# Redesigning a nanobody against a DUF1508 protein

The target was a DUF1508 domain-containing protein from Pseudomonadota: MSSKFELFRSPKDNLFYFHLKNSKGEIILQSEGYTTKANCQNGIRSVKKNAALDKAYQTNAKHFSLKSVDNGKIIASSEKYASEELAQKGMAAVKKNAPNAESIDLTVRKRTVKNK

The starting binder was a nanobody: QVQLVESGGGLVQAGGSLRLSCAASGRTDILSAMGWFRQAQGKEREFVATILLRFGVTYYTNSVKGRFTISRDDATNTVYLQMNSLKPEDTAIYYCAALEKGKFANIKKESDYNYWGQGTQVTVSS

Structure prediction before any mutation:
């Protein structure tokens, strides 16, 4: 499987979130919550824009986060890795895979088409 | 709403340690982050450290990296700032601050934070 973004809505707080998953289905980047789907989709686009830029990354030992170089706002963060080496590998995976990853909207379900 | 109450400030000699606490109460389920800012006399309030509550990811200003550790206790809605190897330059009023969920935030920008504590004085003597 290729890397992919998944956009979903959490039932706990009704906010929109995204994950970037690698080819094994492991989460390598995860967002904070957004009040609108549009802002969450903008977050995904911002990851794609910034992921190749070294200066967009902020590392803290076994974590990293990705920020917009335009305004400094945090777009998404990694989980805590078991080691700094694993965090560096996770960051390299984001750099490599995020720009071209497909986006899947998990909030869209098959529906009966209405007469309109 | 959310109330934030700091504790743990005081006077300590250079090289010493202090642990600040910030207890959150009220609608804490709406918070996405909690952190610390500080204001030295005659200076603007500056970012110190923040923890993202959903994933536990931490951020620090450069001057405190390796010396300060932010952590949380989910059971008590309390965030801690462990301050080691304190320097006179760390002398300031330390404020707890929190972000609401729902929008992009620059975690280093004080104007993006929605809730503030009253502040606790930390004084580091030489």
């Amino acid at each position: 499987m290729s890397s992919k973004f998944e956009l979903f809505r959490s039932p706990k707080d009704n906010l929109f979130y995204f994950h970037l998953k690698n080819s094994k289905g492991e989460i390598i980047l995860q967002s904070e919550g957004y009040t609108t789907k549009a802002n969450c989709q903008n977050g995904i686009r911002s990851v794609k824009k910034n992921a190749a830029l070294d200066k967009a990354y902020q590392t803290n030992a076994k974590h990293f986060s990705l920020k917009s170089v335009d305004n400094g706002k945090i777009i998404a963060s990694s989980e805590k890795y078991a080691s700094e080496e694993l965090a560096q590998k996770g960051m390299a995976a984001v750099k490599k895979n995020a720009p071209n990853a497909e986006s899947i909207d998990l909030t869209v379900r098959k529906r009966t088409v209405k007469n309109k | 709403q959310v109330q934030l109450v700091e504790s743990g400030g005081g006077l300590v000699q250079a090289g010493g340690s202090l642990r600040l606490s910030c207890a959150a109460s009220g609608r804490t389920d709406i918070l996405s982050a909690m952190g610390w800012f500080r204001q030295a006399q005659g200076k603007e309030r500056e970012f110190v450290a923040t923890i993202l509550l959903r994933f536990g990811v931490t951020y620090y200003t450069n001057s405190v990296k390796g010396r300060f550790t932010i952590s949380r206790d989910d059971a008590t809605n309390t965030v801690y700032l462990q301050m080691n190897s304190l320097k006179p330059e760390d002398t300031a009023i330390y404020y707890c601050a929190a972000l609401e969920k729902g929008k992009f935030a620059n975690i280093k920008k004080e104007s993006d934070y929605n809730y503030w504590g009253q502040g606790t004085q930390v004084t580091v003597s030489s």

The site combined strands and loops of the target. Its strand residues included Tyr17, Gln30, Gln58 to Asn60, His63 to Ser65 and Gly72 to Ile74, and its loop residues included Asp13, Glu32 to Thr35 and Ser78 to Lys80. Residues are numbered sequentially along each chain, without an antibody numbering scheme.

All structures and binding effects here were model predictions, and experiments might show otherwise. Each step changed the best design so far, called the reference, and was compared with it.

## The binder's CDR loops

Step 1 made the change G102F in CDR3. The starting nanobody had no reliable placement on the target, so Gly102 had no assignable contacts. Predicted affinity was lower. The phenylalanine variant could not be placed either, leaving the loss without a structural explanation.

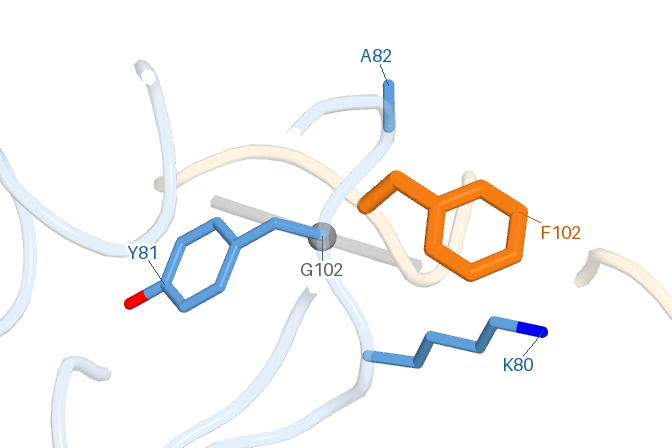
G102F near target Lys80, Tyr81 and Ala82, with the old binder laid onto the new pose; close-ups show the old side chain in gray, the new one in orange and target residues in blue. The close-ups each come from a single predicted structure, whose polar contacts are dashed; the text follows the consensus of the predictions, so the two can differ.

Step 2, Y59L/F104I, exchanged aromatic residues in CDR2 and CDR3 for aliphatic ones. Neither original had known partners. The pair was expected to hurt. The binding mode remained uncertain, and the cost could not be assigned to either change.

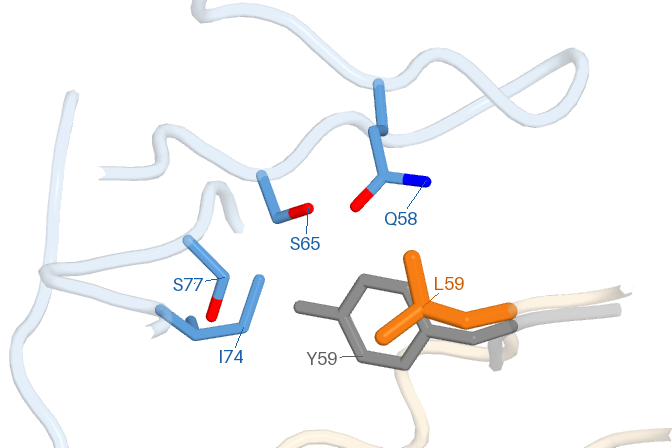
Y59L with target Gln58, Ser65, Ile74 and Ser77.

Step 3 returned to the unplaced CDR3 with G102D/F104G, adding a negative charge and removing a ring. The result was a predicted loss, again with no dependable complex to explain it.

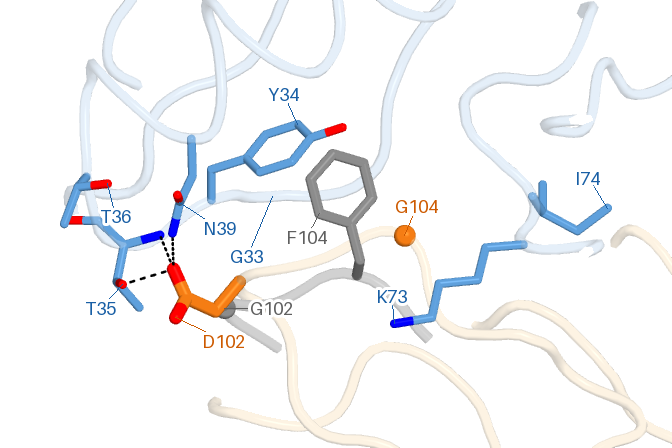
G102D/F104G with target Gly33 to Thr36, Asn39, Lys73 and Ile74.

In step 4, S32I/F55I put isoleucine into CDR1 and CDR2, at positions whose contacts were likewise unknown. This variant was expected to be a weaker binder, and it found no clear position on the target.

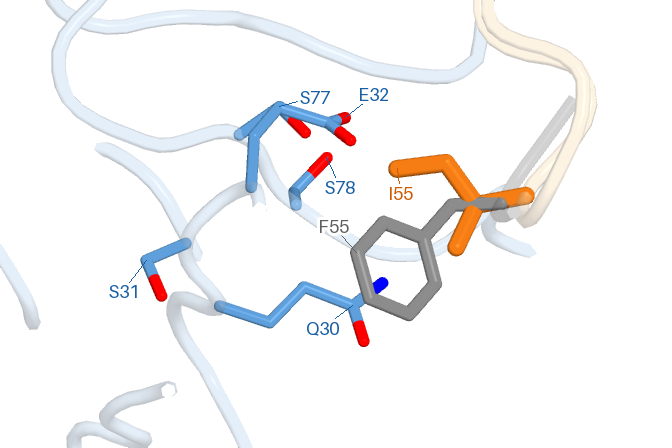
F55I with target Gln30, Ser31, Glu32, Ser77 and Ser78.

Step 5, V57H/G102Y/A105M, enlarged three small residues in CDR2 and CDR3, none with established contacts. Predicted affinity fell. The added bulk brought no settled orientation.

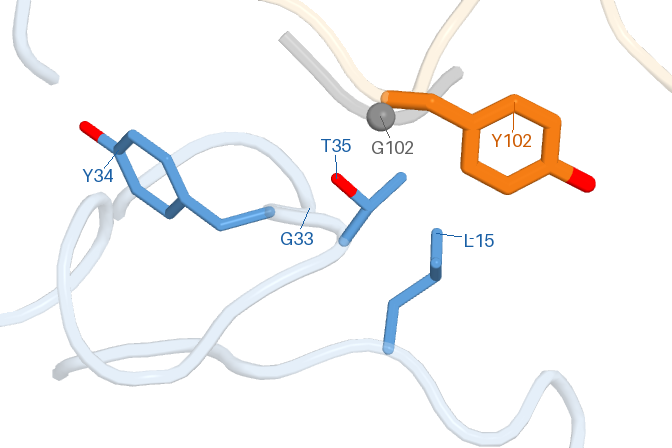
G102Y with target Leu15, Gly33, Tyr34 and Thr35.

Step 6 gave the same glycine, still without known partners, a long positive side chain through G102R. The change was expected to hurt, and no trustworthy complex emerged. Aromatic, acidic and basic replacements had now all appeared in losing variants, hinting that the loop needed glycine's small size or backbone freedom.

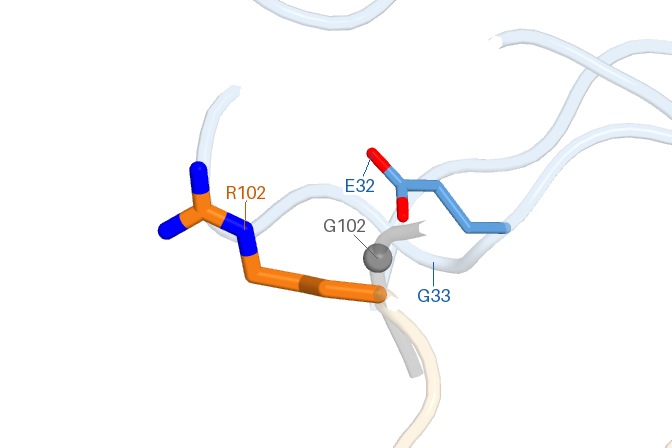
G102R near target Glu32 and Gly33, with the old binder laid onto the new pose.

Step 7 made F55L alone, at a CDR2 phenylalanine with no defined contacts. Predicted affinity was much higher, and the variant became the reference. The nanobody now adopted a well-defined pose, with its Leu55 resting against target Gln30. Leucine probably supplied a nonpolar surface that fitted where the larger, rigid ring did not. Isoleucine had brought no such gain in step 4, perhaps because it branches closer to the backbone, although the accompanying S32I clouded that comparison.

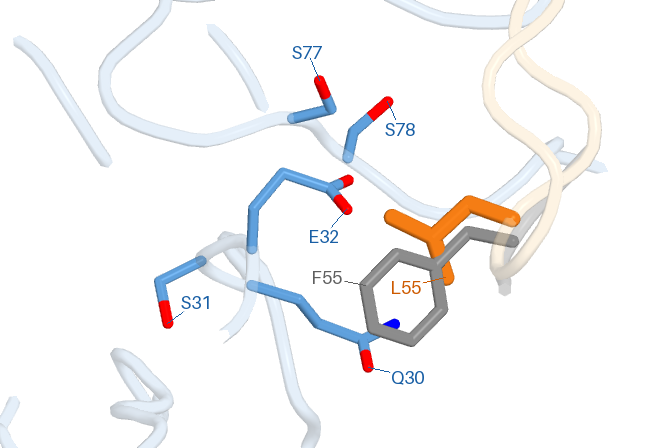
F55L with target Gln30, Ser31, Glu32, Ser77 and Ser78.

## The surfaces around target His63 and Ile74

Step 8 combined V57L/A105F. Binder Val57 had lain against target His63, while Ala105 had formed a backbone-to-backbone hydrogen bond with target Ile74. The pair gave a large predicted gain and was carried forward.

Leu57 kept the His63 contact and also reached target Lys80. Phe105 preserved the backbone bond and laid its ring against target Glu32. Nearby, the backbone of binder Thr58 gained a hydrogen bond to target His63, and binder Tyr59 exchanged packing on target Ile74 for packing on Asn60 and His63. The larger side chains plausibly covered more surface while CDR2 seated more closely, but neither change was tested alone.

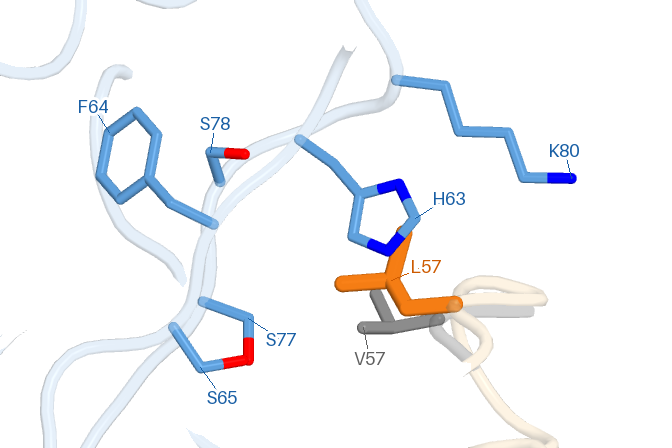
V57L with target His63, Phe64, Ser65, Ser77, Ser78 and Lys80.

Step 9 was L52M/G102D/K108R. Binder Leu52 had packed against target Ile74, Gly102 had hydrogen-bonded through its backbone to target Gly33 and Thr35, and Lys108 had only grazed target Gln58. Predicted affinity was far lower, and the defined pose disappeared. G102D was a reasonable suspect, since a side chain could crowd such a close approach of backbones, and every variant replacing this glycine had fared worse. The other two changes could also have contributed.

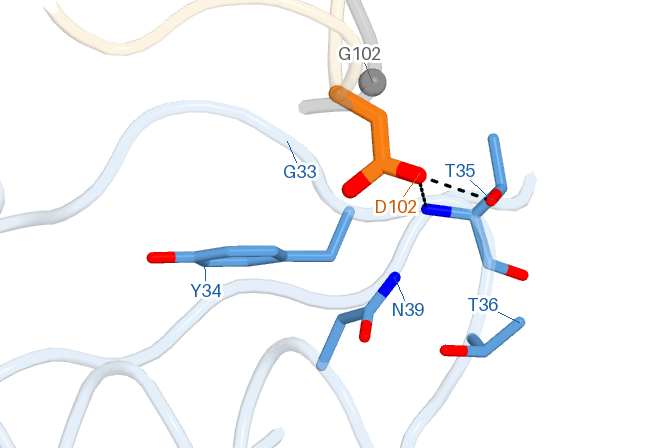
G102D with target Gly33 to Thr36 and Asn39.

Step 10, R54L/Y59R/N106Y, altered three residues that mixed packing with polar contacts. Binder Arg54 had rested on target Tyr17 and hydrogen-bonded to the backbone of Ser31. Binder Tyr59 had spread across target Gln58, Thr59, Asn60, His63 and Ser65, with hydrogen bonding to Ser65. Binder Asn106 had bonded to the backbone of target Asn71 and packed on Gly72 and Lys73.

The variant was expected to be a much weaker binder and could no longer be placed reliably. Losing the broad tyrosine contact may have mattered, as might replacing the compact asparagine with a ring, but their effects could not be separated from that of R54L.

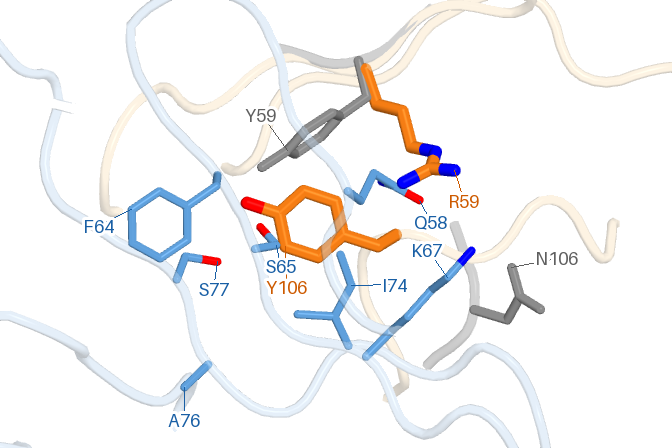
Y59R/N106Y with target Gln58, Phe64, Ser65, Lys67, Ile74, Ala76 and Ser77, the variant laid onto the earlier design's pose.

## Around target Glu32, Lys73 and Lys80

Step 11, S32T, added a methyl group to a CDR1 serine that had only brushed target Glu32. The change was expected to hurt. Binder Thr32 did hydrogen-bond to that glutamate, and binder Arg54 formed a salt bridge with it. However, the binder lost the bond from the Gly56 backbone to target Lys80, along with a Thr58 hydrogen bond and Tyr59 packing at target Asn60. The new polar contacts apparently came at the price of a less well seated CDR2.

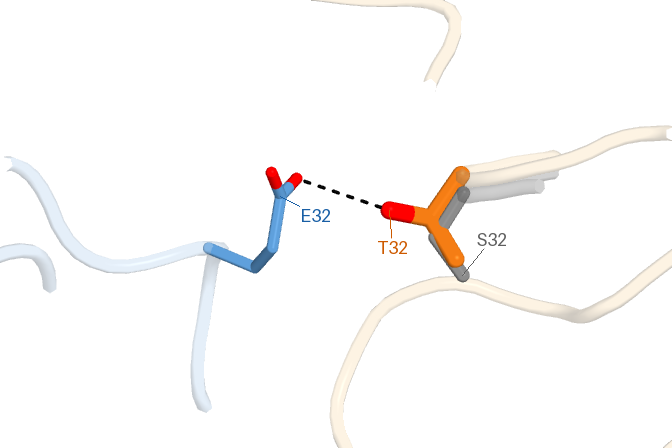
S32T with target Glu32.

Step 12 made G56Y in CDR2, where the glycine backbone had hydrogen-bonded to target Lys80. A large predicted loss followed, and the complex became poorly defined. Glycine can take backbone angles that are costly for other residues, so tyrosine may have distorted the turn or simply lacked room.

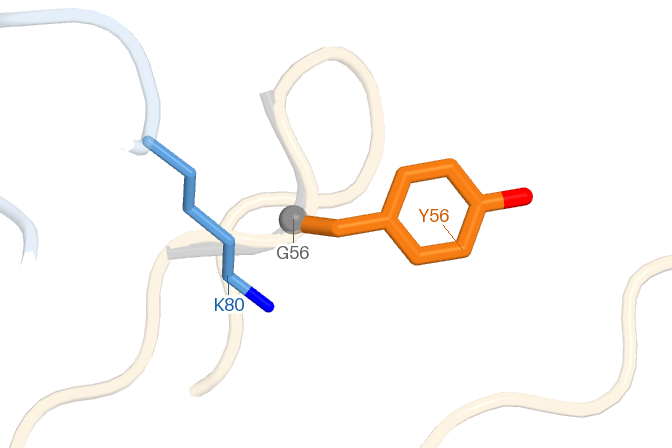
G56Y with target Lys80.

Step 13, D112F, replaced a CDR3 aspartate that had made only marginal contact with target Lys73. Predicted affinity dropped sharply, and no dependable pose remained. So faint a contact did not explain the result. The aspartate may have supported the loop's shape or offered a favorable charge near the lysine.

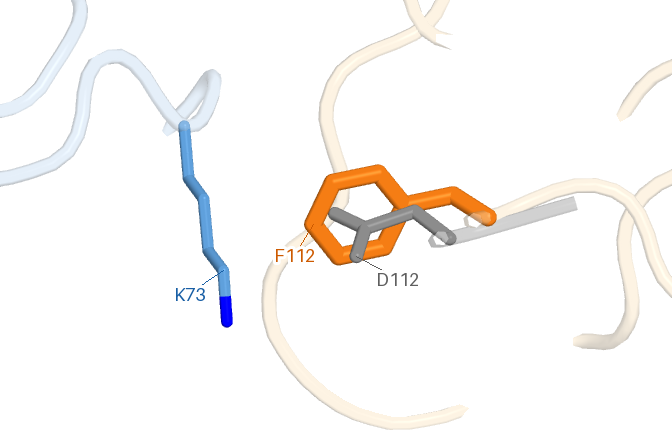
D112F with target Lys73.

Step 14, L55N, put a polar residue of similar size in place of the leucine that packed on target Gln30. The variant was expected to be a weaker binder, although it kept a defined pose.

Asn55 hydrogen-bonded through its backbone to target His63 and also bonded to Ser77 and the backbone of Ser78. Binder Arg54 left the backbone of target Ser31 for Gln30 and a salt bridge with Glu32, while binder Gly56 and Leu57 both lost hold of target Lys80. New hydrogen bonds must repay the cost of displacing water, and these probably did not compensate for the lost contacts. As in step 11, gaining the Glu32 salt bridge coincided with losing a Lys80 contact and with lower predicted affinity.

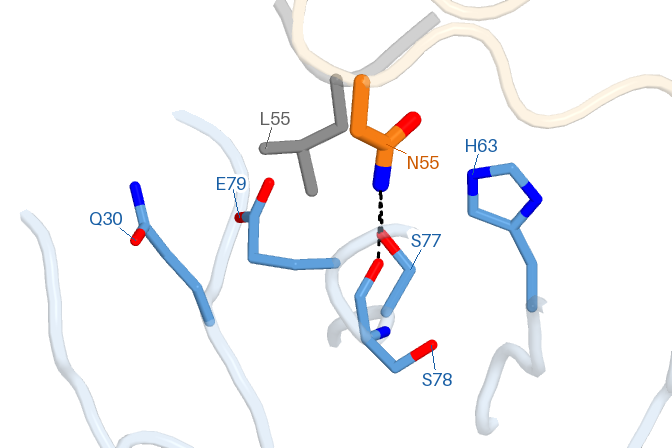
L55N with target Gln30, His63, Ser77, Ser78 and Glu79.

## CDR3 and its neighbors near target Tyr34

Step 15 was I30S/L99V/F104P. Binder Ile30 and Leu99 had made no persistent target contacts, whereas Phe104 had packed on target Tyr34, Asn39, Gly43 and Lys73. The combination was expected to help and became the reference.

Ser30 and Val99 also stayed clear of the target, and Pro104 retained only the Tyr34 and Lys73 contacts. Binder Gly102 lost part of its hydrogen bonding to target Thr35 but kept its backbone-to-backbone bonds, and Phe105 no longer packed on target Glu32. The contacts therefore did not explain the gain. Proline may have stiffened CDR3 in a useful shape, which isoleucine and glycine in the earlier variants would not have done, but the other two changes could equally have acted on loop structure.

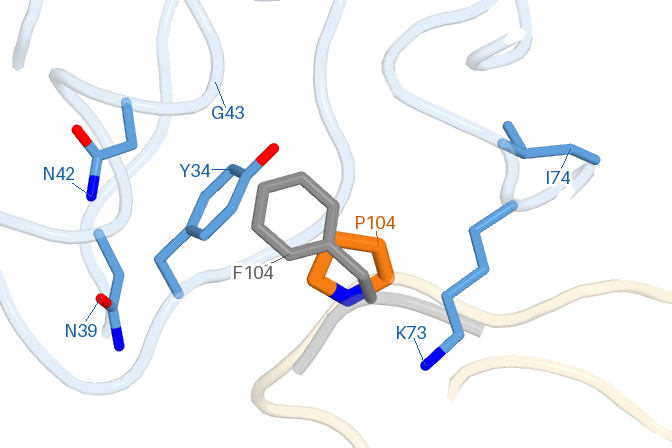
F104P with target Tyr34, Asn39, Asn42, Gly43, Lys73 and Ile74.

Step 16 combined R54S/T58F/F105Y. Binder Arg54 had packed on target Tyr17 and hydrogen-bonded to Gln30 and the backbone of Ser31. Binder Thr58 had bonded to target Asn60 through both side chain and backbone, and to His63 through its backbone. Phe105 had paired its backbone with that of target Ile74.

Predicted affinity was essentially unchanged, and the reference stayed. Ser54 made no lasting contact. Phe58 kept the backbone bonds and traded the side-chain bond for packing on target Asn60 and His63. Tyr105 kept its backbone pairing and both packed on and hydrogen-bonded to target Glu32. These gains may have offset the lost arginine contacts, or each change may have mattered little.

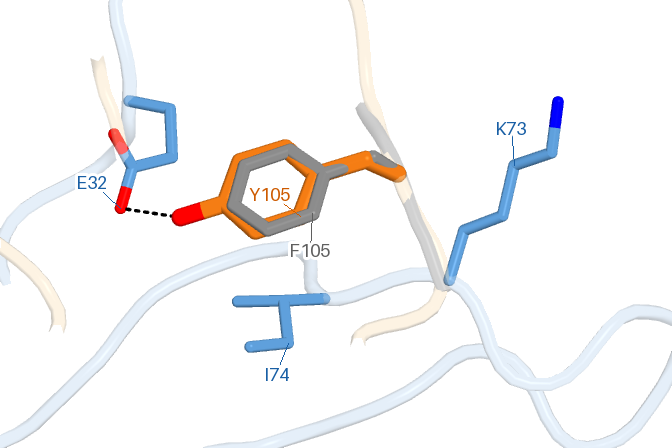
F105Y with target Glu32, Lys73 and Ile74.

## What the predictions favored

The best design came from step 15 and carried I30S/F55L/V57L/L99V/F104P/A105F. It had a confidently modelled interface and much higher predicted affinity than the starting nanobody.

Its sequence was: QVQLVESGGGLVQAGGSLRLSCAASGRTDSLSAMGWFRQAQGKEREFVATILLRLGLTYYTNSVKGRFTISRDDATNTVYLQMNSLKPEDTAIYYCAAVEKGKPFNIKKESDYNYWGQGTQVTVSS

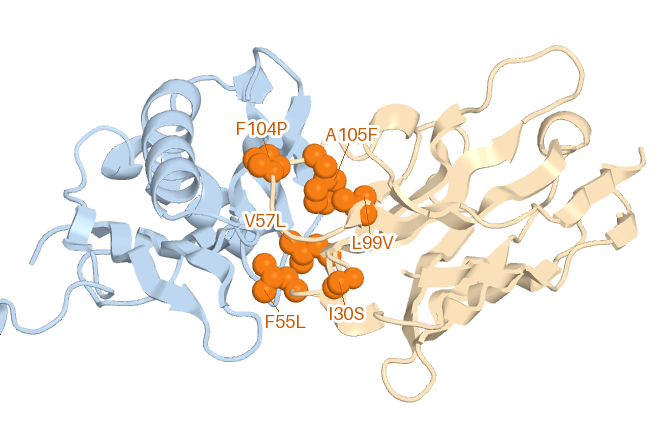
The whole final complex, with the target in pale blue, the binder in pale orange and side chains that differ from the start as orange spheres.

CDR2 and CDR3 carried the interface. In CDR2, the predictions most clearly favored leucine at binder position 55, against target Gln30, and glycine at 56, with its backbone bonded to target Lys80. The best design also used leucines at 52 and 57 to cover target Ile74 and His63, and a tyrosine at 59 to span the target strand residues around Asn60 and Ser65. Binder positions 54 and 58 appeared more tolerant, at least when changed together with 105.

In CDR3, the predictions favored glycine at 102, leaving the backbone free to pair with target Gly33 and Thr35. Proline at 104 and an aromatic residue at 105, whose backbone met target Ile74, were supported only in combinations. Binder Lys101 formed a salt bridge with target Asp13, Asn106 bonded to the backbone of target Asn71, and Ile107 packed on target Gln58 and Ile74, although none was tested alone.

The predictions argued against adding side chains at binder Gly56 or Gly102, enlarging binder Ser32, or replacing binder Asp112 with a nonpolar ring. Above all, they favored well-fitted nonpolar packing and intact backbone hydrogen bonds over extra polar contacts that pulled CDR2 away from target Lys80 and Asn60.